Designing a minibinder against gliding motility lipoprotein GldH

The target is the gliding motility lipoprotein GldH from a Flavobacteriaceae bacterium.

Target sequence: MKYVFFFLLLCTCFVRGQEIKVSSNWYEVMRVSDIYGAGNDYPLYVESKKKKSKISIKAFPKSKQKDIYEFFTVFVHLEPVNWHDSLELSIRRTSNGKGKSGVIYGGRNWQLIHRFSSDLFGTVGARKGIAVQYRIKGLSVLLPVDTYSTEIVFTVLNL

Starting binder: SDPDLPPAVRAVNLVMAANDDPDEIAENLEILKKMPPPKSPRDRARFEEALRRAEEELARRRRAQ

A model of the two together, with the target as the first chain:
């Protein structure tokens, strides 16, 4: 049987004055039989574990005033290493993480990861252990046997 | 977004606009109630009104489920 292999490599990006950490790479091996299975008429997709990567946002104290709200937005984009245009990588936030006194919003629905940066989720306040899950679609008989890989880049901005 | 909007009101609006899960919304609203309120009385009143409207909207969404 022929095999289709792919590998996702996660990168950490830093924004000046802030720190973002992302844990765990995603590595997946698929067999051709898993794609073509007898009686399988539906599009195939592969999902990572629900809490595959953890994202943590740290902030430096910028003010001693008690009433200051710190708004963080996390962006995501692809930087392909060896990729096929038919492959669609999606992401969603699967946990709220932990923070002292803040909220988290957005990112719960599956969204495509593009080569251009796009919003994933936001927080008010620093949070850690924010889990995300990945999904790949576009697996088909027309996909050449190869090892596919991409970097997923997370960027945090404080407004 | 309105540049005159107090940050606390902005946070309420983001919670209501960006979350579909009523339980997540409820958790976030409880957190917002415990966060430092705006300093000015006008902005504090606007924040309290935003929270009240958000609770009403949350209740409406739960009835529609």

All structures and binding changes here are computed by a model that predicts each variant's interface, and none is measured.

1. The first mutant changes N to I at binder position 19. Its predicted grip on the target is far looser than that of the reference, meaning the best design so far, which for now is the starting binder. N19 sits in the loop between the binder's first two helices and rests against target Y105. With isoleucine there, the model cannot place the binder with confidence. A greasy side chain might seem a good partner for a tyrosine ring, but asparagine also offers a polar amide and takes up unusual backbone angles easily, either of which this loop may need.

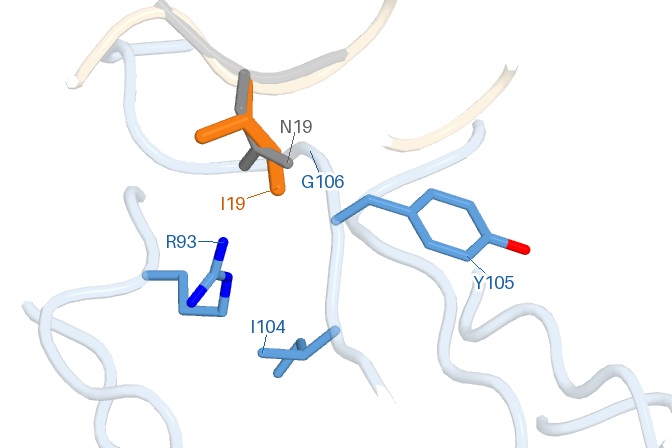
N to I at binder position 19, laid onto the earlier pose near target R93, I104, Y105 and G106, with the old side chain gray, the new one orange and target residues blue. These views use one predicted model apiece and draw its polar contacts as dashes; the text follows the consensus of the predictions, so the two can differ.

2. Next is A to I at position 11, in helix 1. Relative to the reference, this makes a much poorer predicted binder. A11 lies against the ring of target F71, while the I11 mutant has no reliable docked position. Alanine's methyl lets a helix come very close to a flat aromatic surface, so the likely trouble is that isoleucine needs more room than there is.

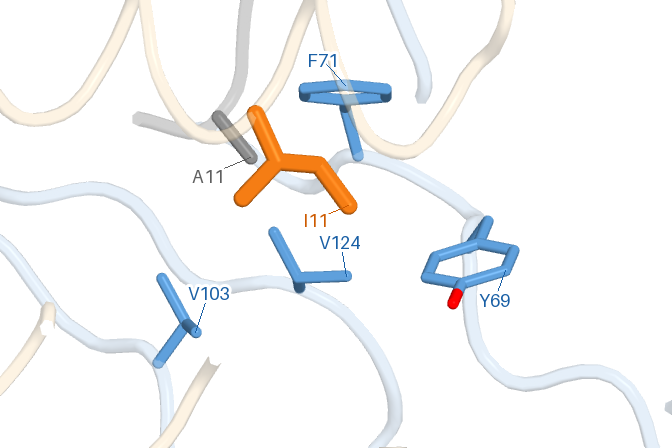
A to I at binder position 11, with target Y69, F71, V103 and V124.

3. This mutant carries A to L at position 8. Its computed affinity stands far below that of the reference. A8 is about a turn earlier on the same face of helix 1 and touches target Y69. With leucine, no convincing complex emerges. Leucine is comfortable in helices, so crowding against the tyrosine is a more plausible cause than damage to the helix itself.

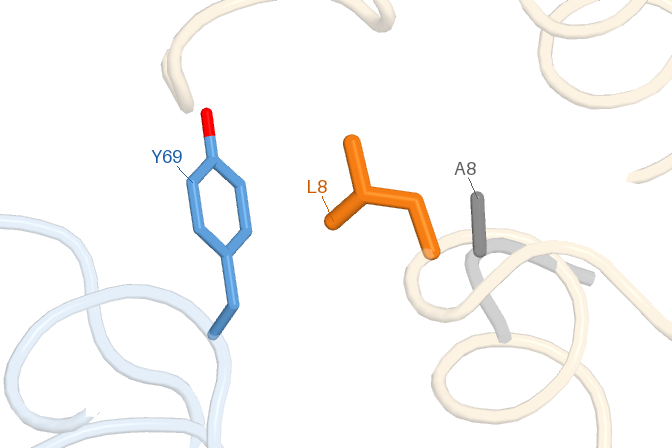
A to L at binder position 8, beside target Y69.

4. For E to I at position 24, in helix 2, the interface is predicted to bind much worse. E24 forms salt bridges with target R93 and R108 and also lies along the R108 side chain. The isoleucine mutant cannot be docked with any certainty. The natural inference is that these positively charged arginines need a carboxylate opposite them, and a hydrocarbon gives them neither charge pairing nor hydrogen bonds.

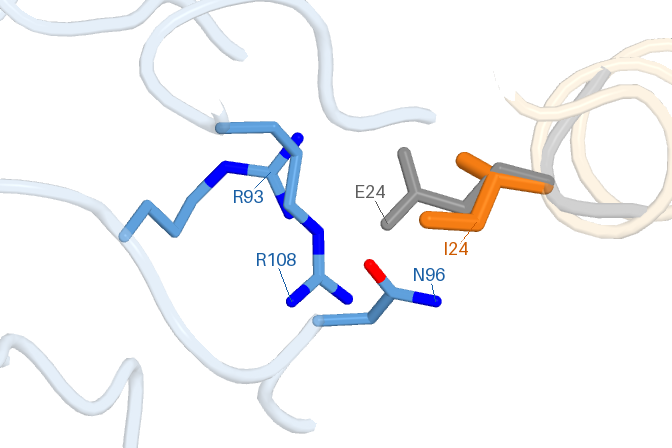
E to I at binder position 24, laid onto the earlier pose near target R93, N96 and R108.

5. With A to F at position 18, predicted binding stays about level, and the reference is unchanged. A18, at the end of helix 1, touches target Y105 and makes a backbone hydrogen bond to the backbone of target G106. F18 keeps both interactions, though elsewhere binder P36 loses its backbone hydrogen bond to target Y69. There seems to be room for a ring here, but it picks up no new partner.

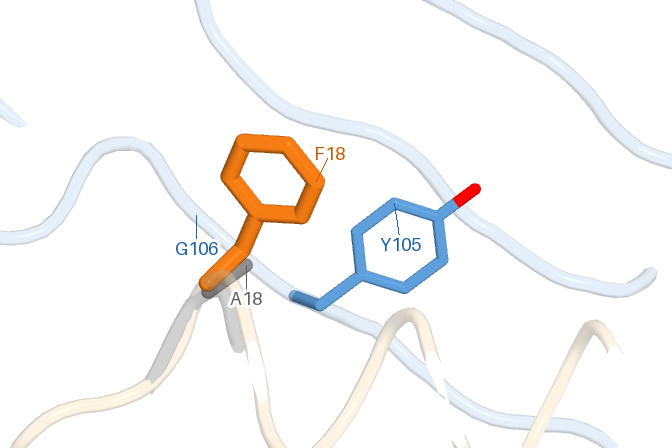
A to F at binder position 18, with target Y105 and G106.

6. The substitution is E to Q at position 27, in helix 2. The modelled grip on the target is far looser than before. E27 hydrogen-bonds to target N96, and the glutamine mutant has no dependable binding geometry. Glutamine is nearly the same shape and can also hydrogen-bond, so that contact alone does not explain such a large drop. The negative charge may matter, given the arginines in this part of the target.

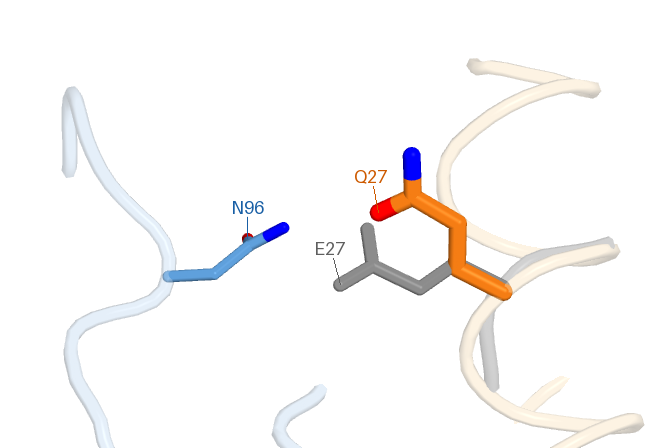
E to Q at binder position 27, laid onto the earlier pose near target N96.

7. Back at position 24, E to R gives a far poorer predicted binder than the reference. The glutamate pairs with target R93 and R108, whereas the arginine mutant finds no trustworthy placement. Reversing the charge presumably turns attraction into repulsion. Together with the isoleucine result, this suggests that the site needs an acid, and that being long and polar is not enough.

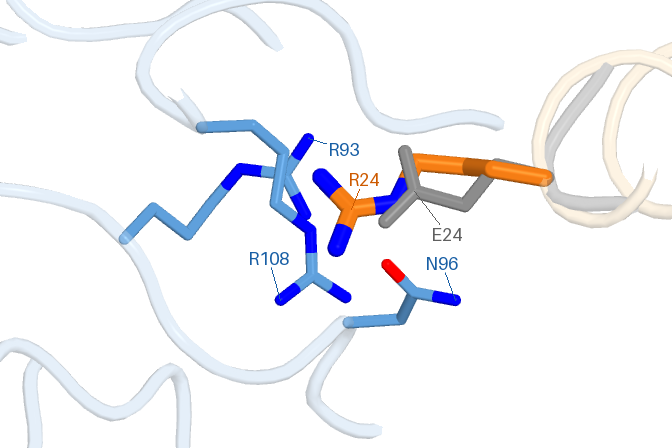
E to R at binder position 24, laid onto the earlier pose near target R93, N96 and R108.

8. After N to L at position 19, expected affinity is far below that of the reference. The asparagine's contact with target Y105 again gives way to a complex the model cannot resolve. Leucine is close to asparagine in shape and lacks isoleucine's branch next to the backbone, so that branch cannot be the whole problem in mutant 1. Losing the amide, or asparagine's backbone preferences, would fit both results.

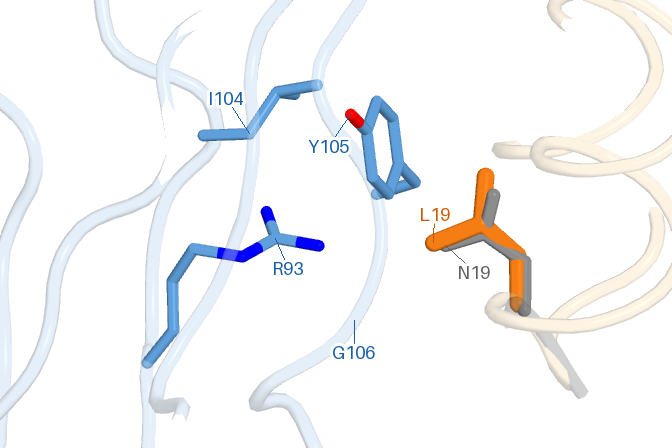
N to L at binder position 19, laid onto the earlier pose near target R93, I104, Y105 and G106.

9. For P to K at position 36, in the loop after helix 2, the computed interface binds essentially no differently, so the reference stays. P36 touches target K66 and hydrogen-bonds through its backbone to target Y69. K36 leans on target I68 instead and keeps the hydrogen bond. A bond made by the backbone can survive a very different side chain, which probably accounts for the tolerance.

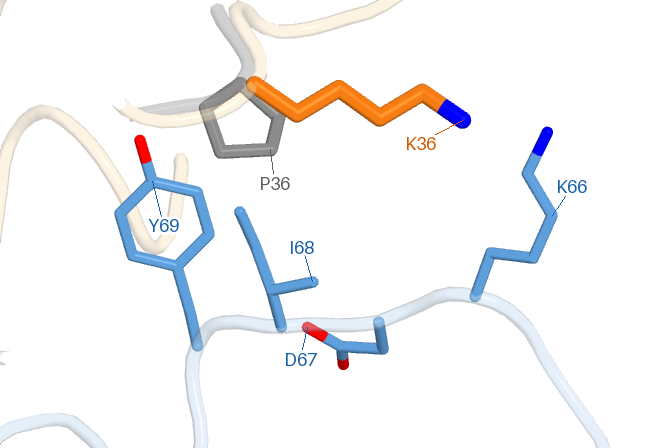
P to K at binder position 36, with target K66, D67, I68 and Y69.

10. With E to D at position 24, predicted binding rises, and this mutant becomes the reference. Where glutamate bridges target R93 and R108, aspartate keeps the salt bridge to R108, gives up R93 and hydrogen-bonds to target N96. Nearby, binder N19 gains a hydrogen bond to the backbone of target I104, and binder E27 now nestles against N96. Aspartate has the same charge on a side chain one carbon shorter, which may let the neighbouring residues settle more snugly on the target.

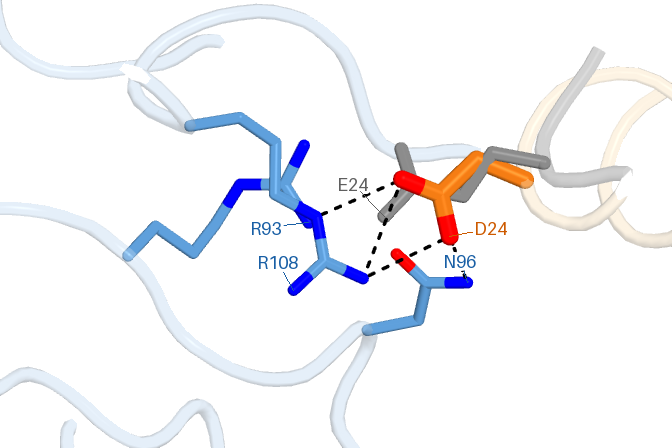
E to D at binder position 24, with target R93, N96 and R108.

11. N to L at position 19 comes up again, now with D24 present. The mutant's predicted hold on the target is much weaker than the reference's. In this background N19 both touches target Y105 and hydrogen-bonds to the I104 backbone, and with leucine the docking is once more uncertain. Leucine's side chain cannot hydrogen-bond, but it also does badly in the starting design, where that bond is absent, so a role for asparagine in shaping the loop is the more general guess.

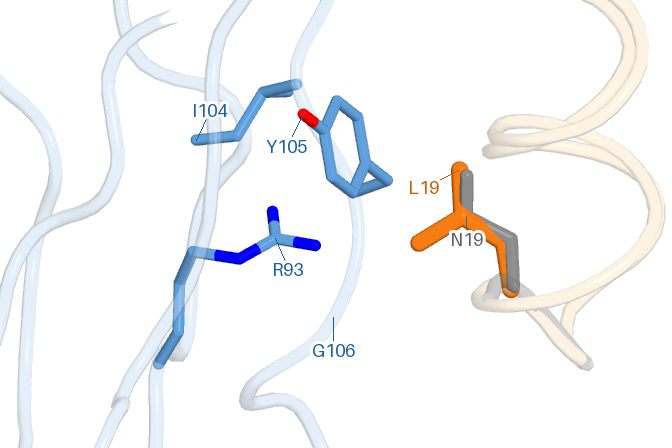
N to L at binder position 19 in the D24 design, laid onto the earlier pose near target R93, I104, Y105 and G106.

12. Relative to the reference, D to P at position 24 makes a far worse binder in the model. The aspartate's salt bridge with target R108 and hydrogen bond with N96 are beyond proline's chemistry, and no credible bound arrangement appears. Proline could also disturb helix 2, but the loss of negative charge is what it shares with isoleucine and arginine at this position.

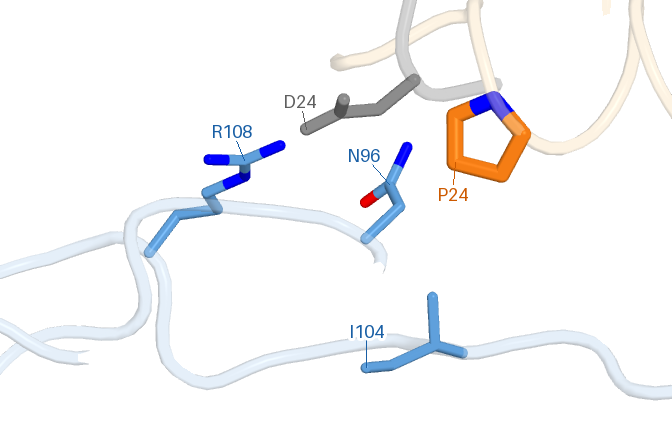
D to P at binder position 24, laid onto the earlier pose near target N96, I104 and R108.

13. Predicted affinity after L to S at position 14 falls well short of the reference. L14 reaches from helix 1 to both target F71 and Y105, while the serine mutant leaves the model unsure where the binder goes. Serine is too short and polar to cover those rings, so the substitution probably removes a central piece of hydrophobic contact.

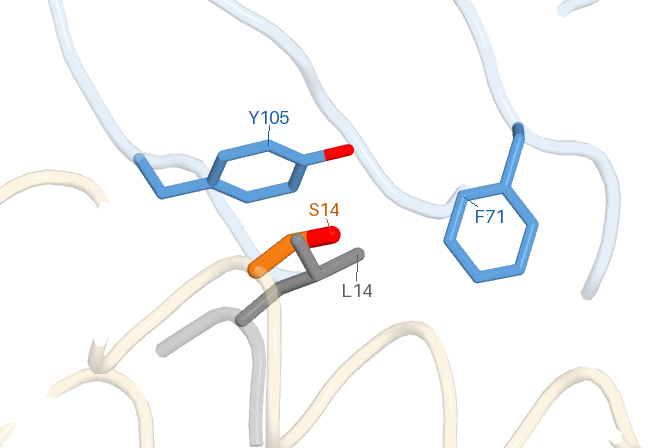
L to S at binder position 14, with target F71 and Y105.

14. For D to P at position 21, in the loop leading into helix 2, the interface is predicted to bind better. This mutant, which also carries D24, becomes the reference. D21 has no consistent contact with the target, whereas P21 sits against target R108. The contacts around it shift: binder D20 gains a hydrogen bond to the G106 backbone, A18 loses its own bond to G106, and N19 lets go of both I104 and Y105. Proline restricts the backbone, so it may hold the loop in a shape that suits the target as well as supplying a contact of its own.

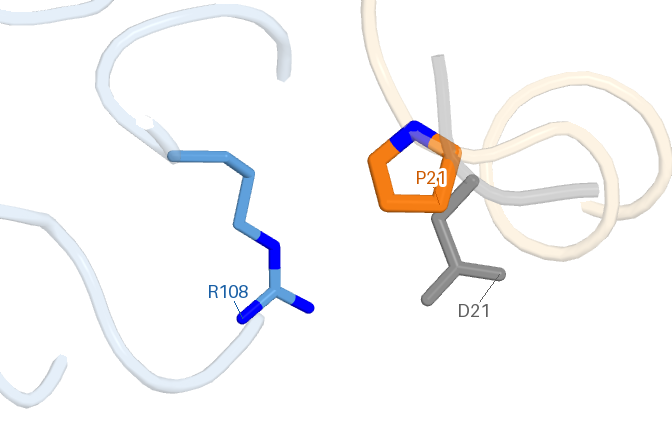
D to P at binder position 21, beside target R108.

15. With A to V at position 8, modelled binding falls, though less steeply than with leucine. A8 touches target Y69, but V8 makes no lasting contact. Binder P7 and A11 also come away from Y69, and P36 loses its backbone hydrogen bond to it. A new contact between binder V15 and target Y105 does not make up for this. Both larger residues tried at position 8 fit the idea that extra bulk spoils the close fit around Y69.

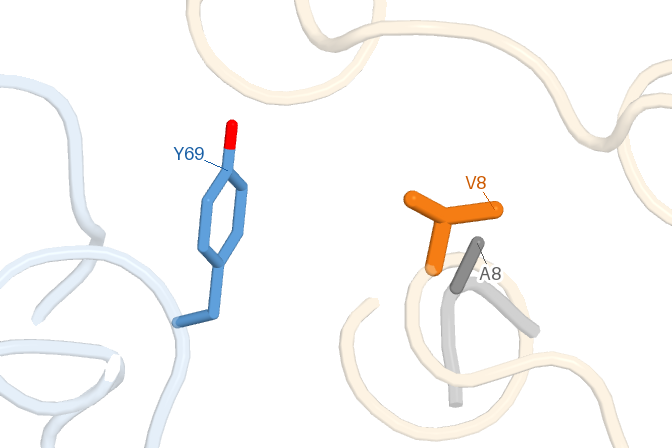
A to V at binder position 8, beside target Y69.

16. Here the substitution is D to G at loop position 20. The predicted grip is about as tight as before, and the reference stays. In the reference, D20 forms a salt bridge with target R93, rests on Y105 and hydrogen-bonds to the G106 backbone. Glycine keeps none of this. However, binder D24 takes over the salt bridge to R93, and D24 and E27 both gain hydrogen bonds to target N96. The neighbouring acids appear to compensate, so a residue with many contacts is not necessarily indispensable.

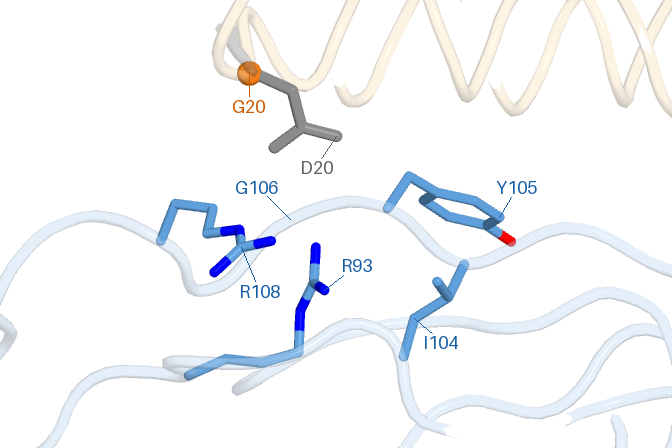
D to G at binder position 20, with target R93, I104, Y105, G106 and R108.

17. Compared with the reference, P to I at position 21 yields a much poorer predicted binder. P21 lies against target R108, and the isoleucine mutant cannot be positioned reliably. Isoleucine is nonpolar too, so hydrophobic contact alone is unlikely to be what proline contributes. Proline and the original aspartate are both compact and common just ahead of helices, and isoleucine may suit that backbone shape less well.

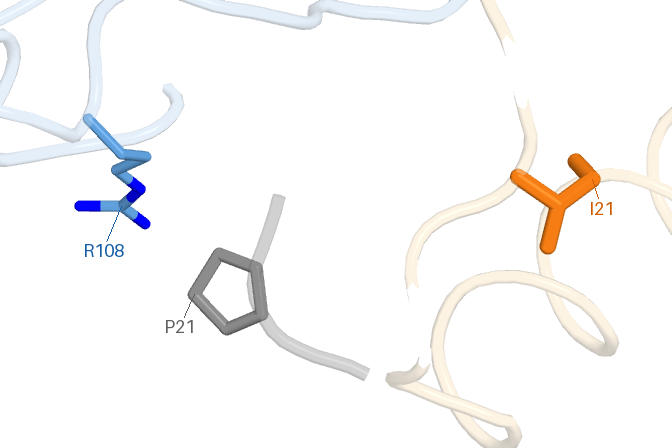
P to I at binder position 21, laid onto the earlier pose near target R108.

The best design overall is mutant 14, which combines E to D at position 24 with D to P at position 21. It is predicted to bind far better than the starting binder, and its interface is modelled with confidence.

Final binder: SDPDLPPAVRAVNLVMAANDPPDDIAENLEILKKMPPPKSPRDRARFEEALRRAEEELARRRRAQ

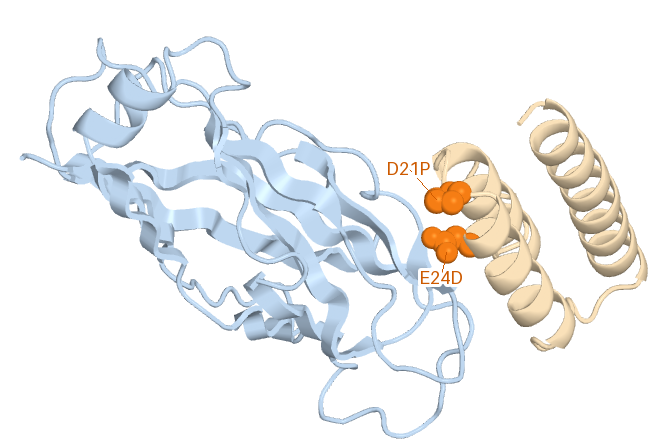
The whole final complex, with the target pale blue, the binder pale orange and the side chains that differ from the start as orange spheres.

Against the target's aromatic residues Y69, F71 and Y105, the predictions favor a close-fitting helix 1, with small alanines at binder positions 8 and 11 and a larger hydrophobic side chain, leucine, at 14. Binder V15, I31 and L32 cover target V103, N28 hydrogen-bonds to the I104 backbone, and P7, R10 and M35 add contacts around Y69 and F71, although none of these is tested by substitution.

Toward target R93, N96 and R108, the predictions favor negative charge: an acid at binder position 24, preferably aspartate, and glutamate over glutamine at 27. In the loop between the helices they favor proline at 21 and asparagine at 19, even though N19 and E27 have no steady target contact in the final model. Positions 18, 20 and 36 each accept the one replacement tried, without a predicted gain. The changes to avoid are added bulk at 8 or 11, a small polar residue at 14, loss of the acid at 24 or 27, and branched hydrophobic side chains at 19 or 21.